Refining a minibinder against an ISAzo13 family transposase

The target is an ISAzo13 family transposase from Acaryochloridaceae, possibly just one domain of it. Its site combines a helical surface of hydrophobic and polar side chains with an arginine-rich loop.

Target sequence: MISTEQVELIKGKYEALKAEFDERSRRLWSAVEANSFGYGGVVAVAEATGLAESTIRLGQQELKAQVGSARTIQERRIRRQGGGRKS

Starting minibinder, 82 residues: MSEAEMKLEQFFIQHGLFFKRLERAIDREDKEEMRKILKILESIDFDELERLAASDPELAKEYSEPIREMRELYEEAIKAAQ

The binder's first helix lies across the target's Leu17, Leu28 and Val32, while its fourth helix meets the loop around target Arg76 and Ile78. All structures and binding outcomes here are computed, and none has been measured. Each step makes one or two swaps in the current lead, which is initially the starting design.

1. M1V and F12E change binder Met1, which touches target Val67, and Phe12, which rests against target Arg76. In the prediction, this variant seems to bind less strongly than the current lead. Val1 keeps its contact, but Glu12 only grazes target Ile73 and Ile78, and binder Glu9 loses its salt bridge to Arg76. Losing the ring may be the cost, though the swaps are not separated.

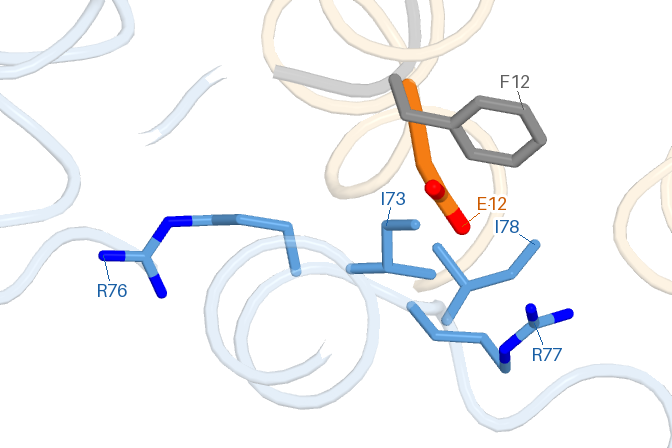
F12E near target Ile73, Arg76, Arg77 and Ile78, with the old side chain gray, the new one orange and target residues blue. Only one of the repeated predictions is pictured each time, with dashes for its possible hydrogen bonds; the text counts only contacts that most of the models share.

2. Q10I replaces a binder glutamine lying against target Val32. The computed verdict is essentially unchanged binding, so the lead stays. Ile10 hardly reaches Val32, while binder Met6 picks up target Val67. A more hydrophobic side chain apparently adds little unless it fits closely.

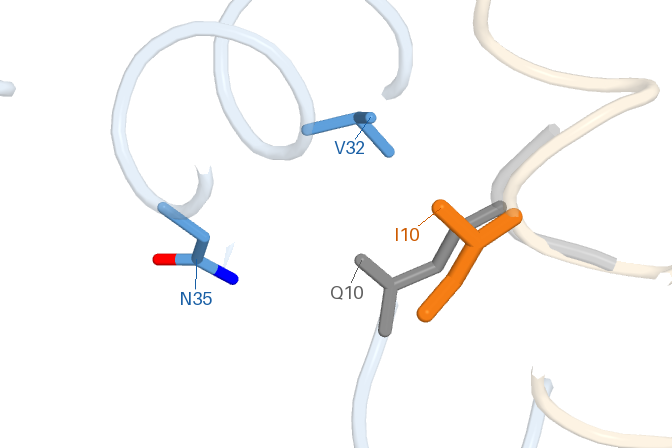
Q10I with target Val32 and Asn35.

3. F19Y and E76D alter binder Phe19, which contacts target Ile78, and Glu76, which forms a salt bridge with target Arg85. The variant is predicted to perform worse than the current lead. Neither new residue holds a steady contact, and the binder shifts. The added hydroxyl may suit Ile78 poorly, or the shorter acid may fall short of Arg85.

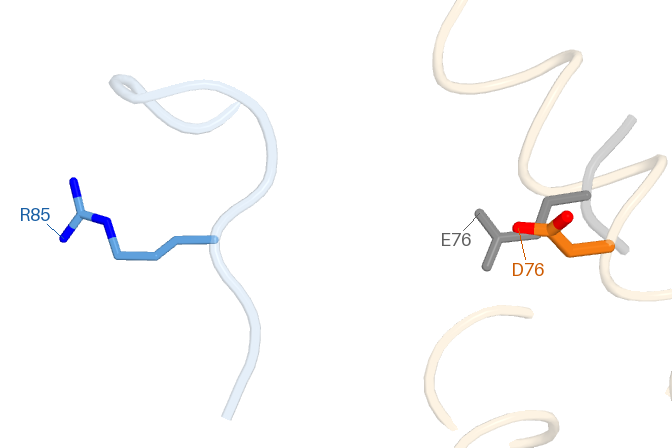
E76D with target Arg85.

4. E9F and M70H come next. Binder Glu9 hydrogen-bonds to the backbone of target Gly68 and pairs with target Arg76, while Met70 touches target Ile78. Together the swaps produce tighter predicted binding, and both enter the current lead. Phe9 settles against target Leu63 and Thr72, and His70 meets both Arg76 and Ile78. Elsewhere, binder Gln10, Glu23 and Leu73 gain contacts with target Asn35, Arg79 and Ile78, respectively. Burying more surface plausibly outweighs the lost polar bonds, but neither swap can take sole credit.

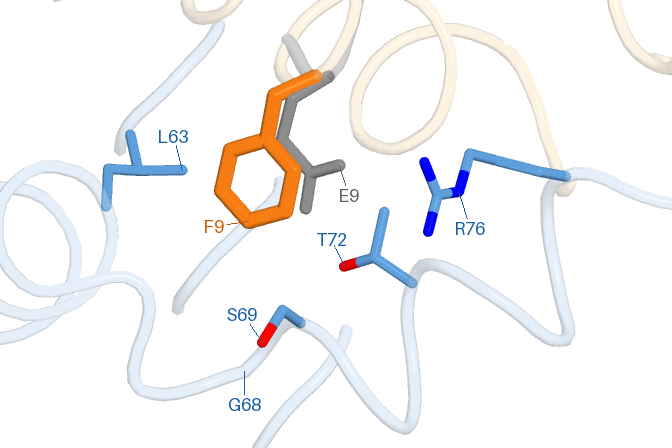
E9F with target Leu63, Gly68, Thr72 and Arg76.

5. I13R puts a charge where binder Ile13 nestles against target Leu28 and Val32. Benchmarked against the current lead, the variant ranks far lower for predicted binding. Arg13 retains both contacts and even pairs with target Glu75, but it comes close to target Arg24. Repulsion, along with the cost of placing a charge in a hydrophobic patch, probably overwhelms the new salt bridge.

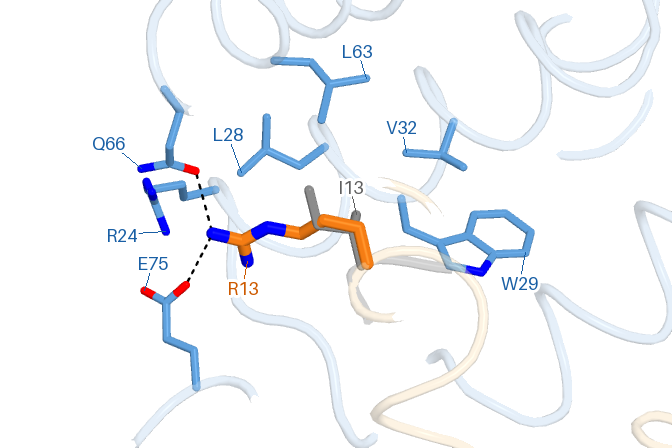
I13R with target Arg24, Leu28, Val32 and Glu75.

6. F12W enlarges the binder ring on target Arg76, and H70M restores methionine where histidine touches target Arg76 and Ile78. With these swaps, the binder is expected to rank far below the current lead. Trp12 reaches both residues and Met70 only Ile78, but the pose moves, and binder Phe9 loses target Thr72. The bulkier ring may displace the binder, although the reversion could also contribute.

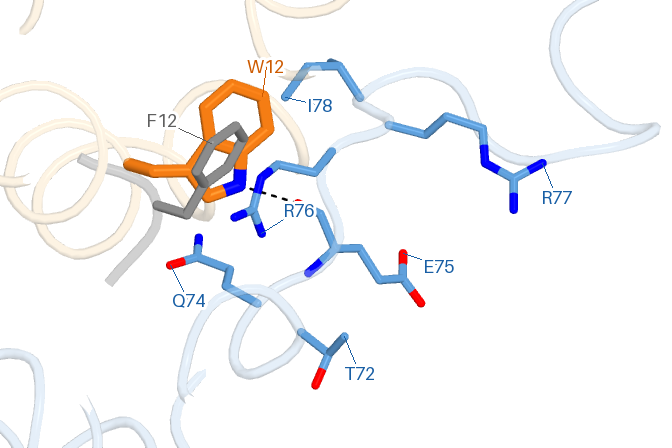
F12W with target Thr72, Arg76, Arg77 and Ile78.

7. E69R and H70K place positive charges on the binder's fourth helix. Glu69 forms a salt bridge with target Arg77 and a hydrogen bond to the backbone of target Ile78, and His70 lies against Arg76 and Ile78. The modelled variant seems to bind less strongly than the current lead. Neither new side chain finds a stable partner, and the binder repositions, as might be expected if the arginine-rich loop repels them.

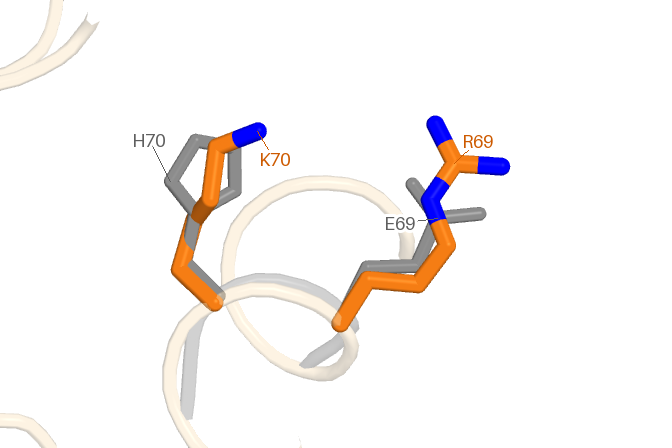
E69R and H70K, with the old binder laid onto the new pose and no target residue near enough to draw.

8. F9E and H70L replace binder Phe9, on target Leu63 and Thr72, and His70, on target Arg76 and Ile78. The computed verdict is reduced binding. Glu9 recovers its original polar bonds and touches target Val67 and Thr72, but not Leu63. Leu70 keeps only Ile78, and binder Glu65 and Pro66 let go of target Arg77. This supports the Phe9 and His70 combination without showing which matters more.

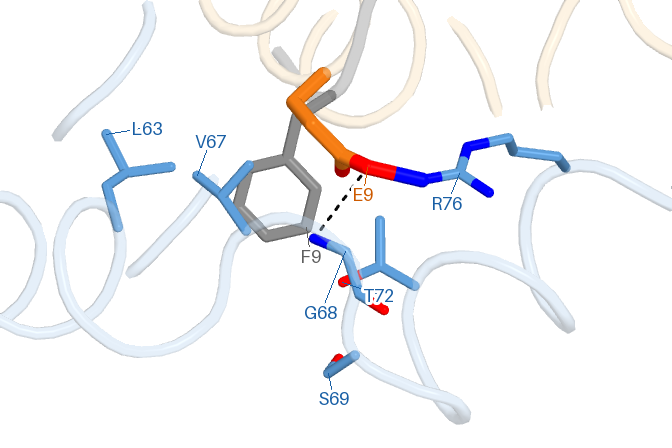
F9E with target Leu63, Val67, Gly68, Thr72 and Arg76.

9. F18L trims a binder ring that spans target Lys13, Ala16 and Leu17. The variant is predicted to perform worse than the current lead. Leu18 reaches only Leu17, and new contacts elsewhere do not compensate. This patch appears to need the breadth of the ring as well as its hydrophobicity.

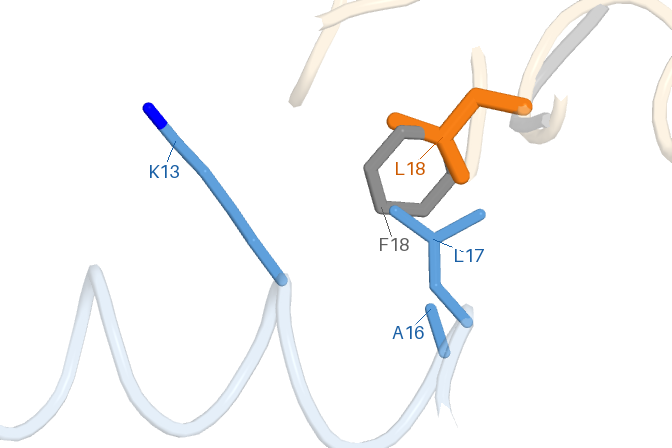
F18L with target Lys13, Ala16 and Leu17.

10. F12Y adds a hydroxyl to the binder ring resting on target Arg76. Compared with the current lead, it produces looser predicted binding. Tyr12 still touches Arg76, but binder Tyr63 no longer does, and the salt bridge from binder Glu23 to target Arg79 disappears. Even a small addition here may disturb how the loop sits.

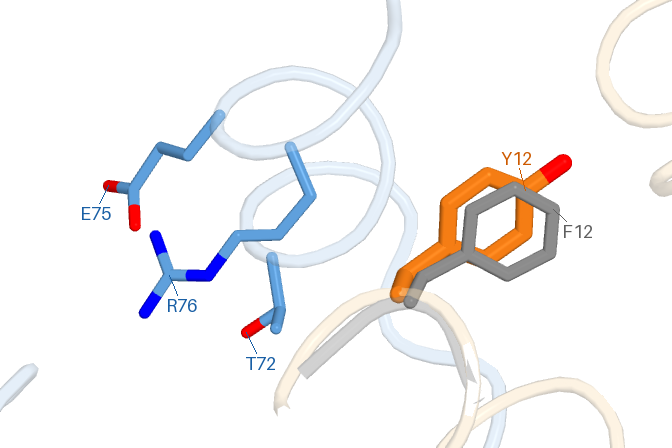
F12Y with target Thr72, Glu75 and Arg76.

11. I13L exchanges the binder isoleucine on target Leu28 and Val32 for its isomer. Benchmarked against the current lead, the variant ranks lower for predicted binding. Leu13 keeps Val32 but misses Leu28, and binder Glu23 again loses target Arg79. Since size and hydrophobicity hardly change, the branching of isoleucine probably provides the better fit.

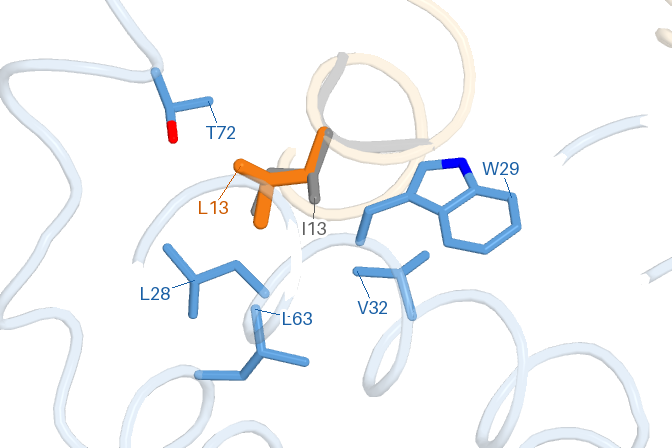
I13L with target Leu28, Trp29 and Val32.

12. E69Q neutralizes the binder glutamate that bonds to target Arg77 and the Ile78 backbone. The binder is expected to rank alongside the current lead, which is retained. Gln69 merely brushes Ile78, and binder Glu65 and Glu23 also lose their salt bridges. These pairings may be worth little overall, perhaps because water competes well for exposed charges.

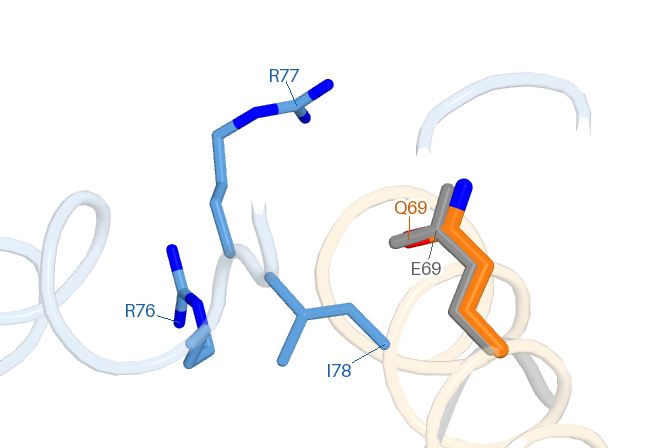
E69Q with target Arg76, Arg77 and Ile78.

13. R21V shortens binder Arg21, which hydrogen-bonds to the backbone of target Ala16. In the prediction, the variant seems to bind more strongly than the current lead, and it takes over that role. Val21 sits against target Glu20, although binder Phe18 loses Ala16 and Gln10 loses target Asn35. The contacts alone do not explain the gain; a compact side chain may simply cost less to hold in place than a flexible arginine.

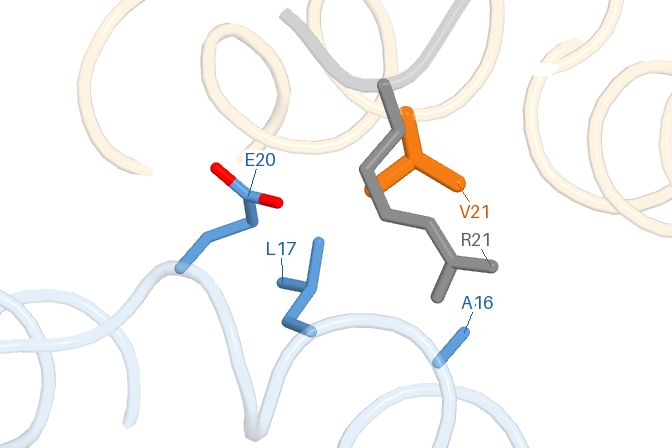
R21V with target Ala16, Leu17 and Glu20.

14. E69D and H70L change binder Glu69, still bonded to target Arg77 and Ile78, and His70, which in this lead touches only Ile78. The computed verdict is roughly unchanged binding, and neither swap is kept. Asp69 just skims target Arg80, and Leu70 has no lasting contact. Both original side chains therefore look dispensable in this setting, hinting that Phe9 mattered more in steps 4 and 8.

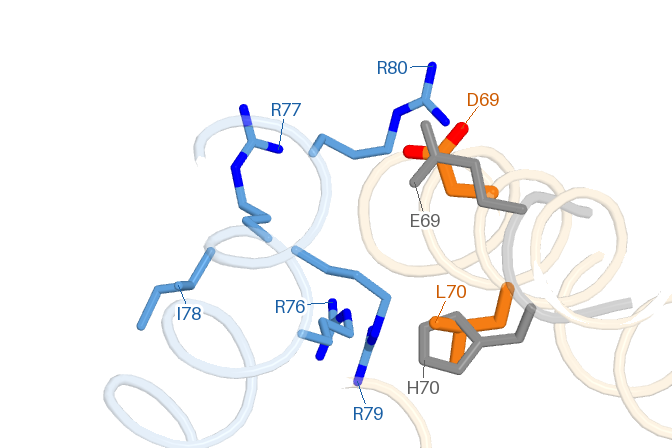
E69D and H70L with target Arg76, Arg77, Ile78 and Arg80.

15. L17D and F18L alter binder Leu17, which fits against target Leu17, Glu20 and Phe21, and binder Phe18, now on target Lys13 and Leu17. The variant is predicted to perform far worse than the current lead. Asp17 makes only glancing contacts, and Leu18 loses Lys13. An acid is probably ill suited to a hydrophobic patch bordered by a glutamate, though both swaps may contribute.

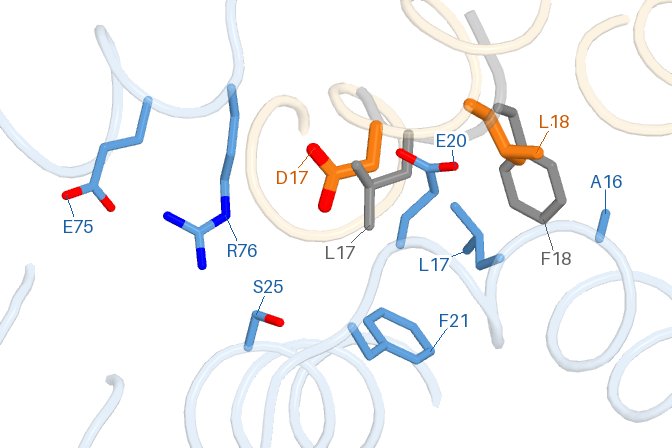
L17D and F18L with target Leu17, Glu20 and Phe21.

16. F18L is now made alone, removing the binder ring from target Lys13 and Leu17. Compared with the current lead, it produces looser predicted binding. Leu18 touches only target Leu17, which binder Leu17 no longer reaches. The loss echoes step 9 and is milder than in step 15, suggesting that Asp17 did additional harm there.

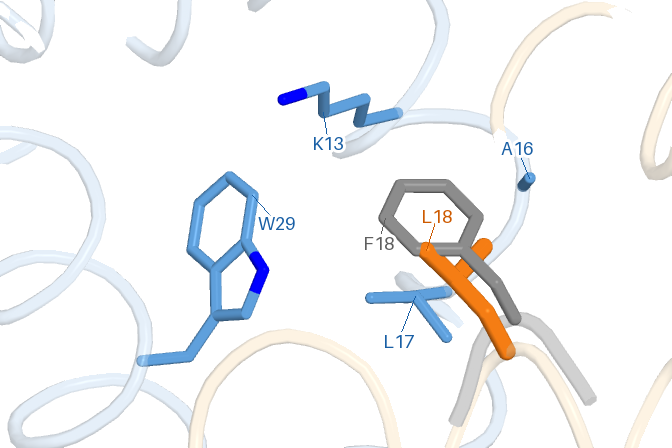
F18L with target Lys13, Ala16, Leu17 and Trp29.

17. D27E lengthens the binder aspartate that forms a salt bridge with target Arg79. Benchmarked against the current lead, the variant ranks lower for predicted binding. Glu27 has no steady partner, and contacts gained at the other end of the helix do not make up for it. The charge is the same, so the shorter acid probably presents it in a better position.

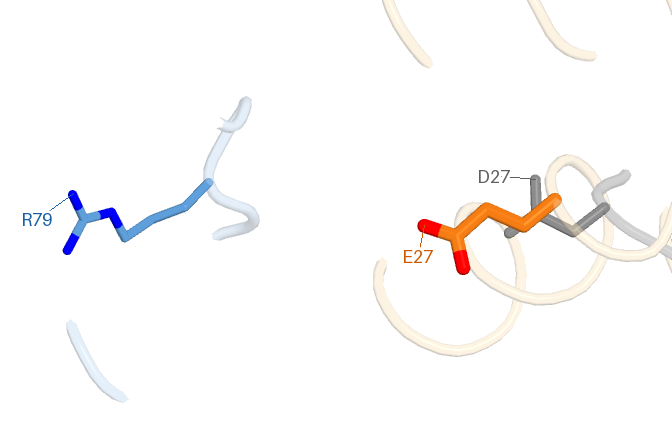
D27E with target Arg79.

The best design overall is the lead from step 13, carrying E9F, R21V and M70H. It is predicted to bind far better than the starting design, with a confidently modelled interface.

Final sequence: MSEAEMKLFQFFIQHGLFFKVLERAIDREDKEEMRKILKILESIDFDELERLAASDPELAKEYSEPIREHRELYEEAIKAAQ

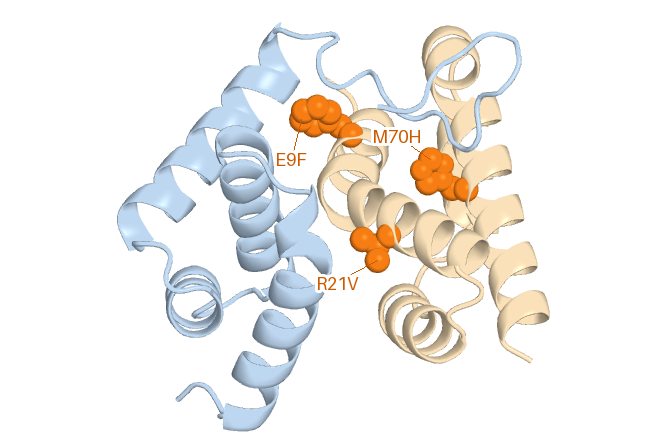
The final complex, with the target pale blue, the binder pale orange and the side chains that differ from the start as orange spheres.

The predictions favor a closely fitted hydrophobic face on the binder's first helix. Phe9 covers target Leu63, Gln66, Val67 and Ile73; Ile13 fits target Leu28 and Val32; binder Leu17 meets target Leu17 and Phe21; and Phe18 spans target Lys13 and Leu17. Position 12 does best with phenylalanine against target Arg76, and position 21 with valine rather than arginine beside target Glu20. Binder Gln14 hydrogen-bonds to target Trp29, Glu33 and Ser36, though no step tests it.

Along the target's basic loop, the predictions favor a short acid at binder position 27 for Arg79, while positions 69 and 70 tolerate some acidic or neutral replacements. They argue against positive charges at that pair, a charge at 13 or 17, a larger ring at 12, and leucine at 13 or 18.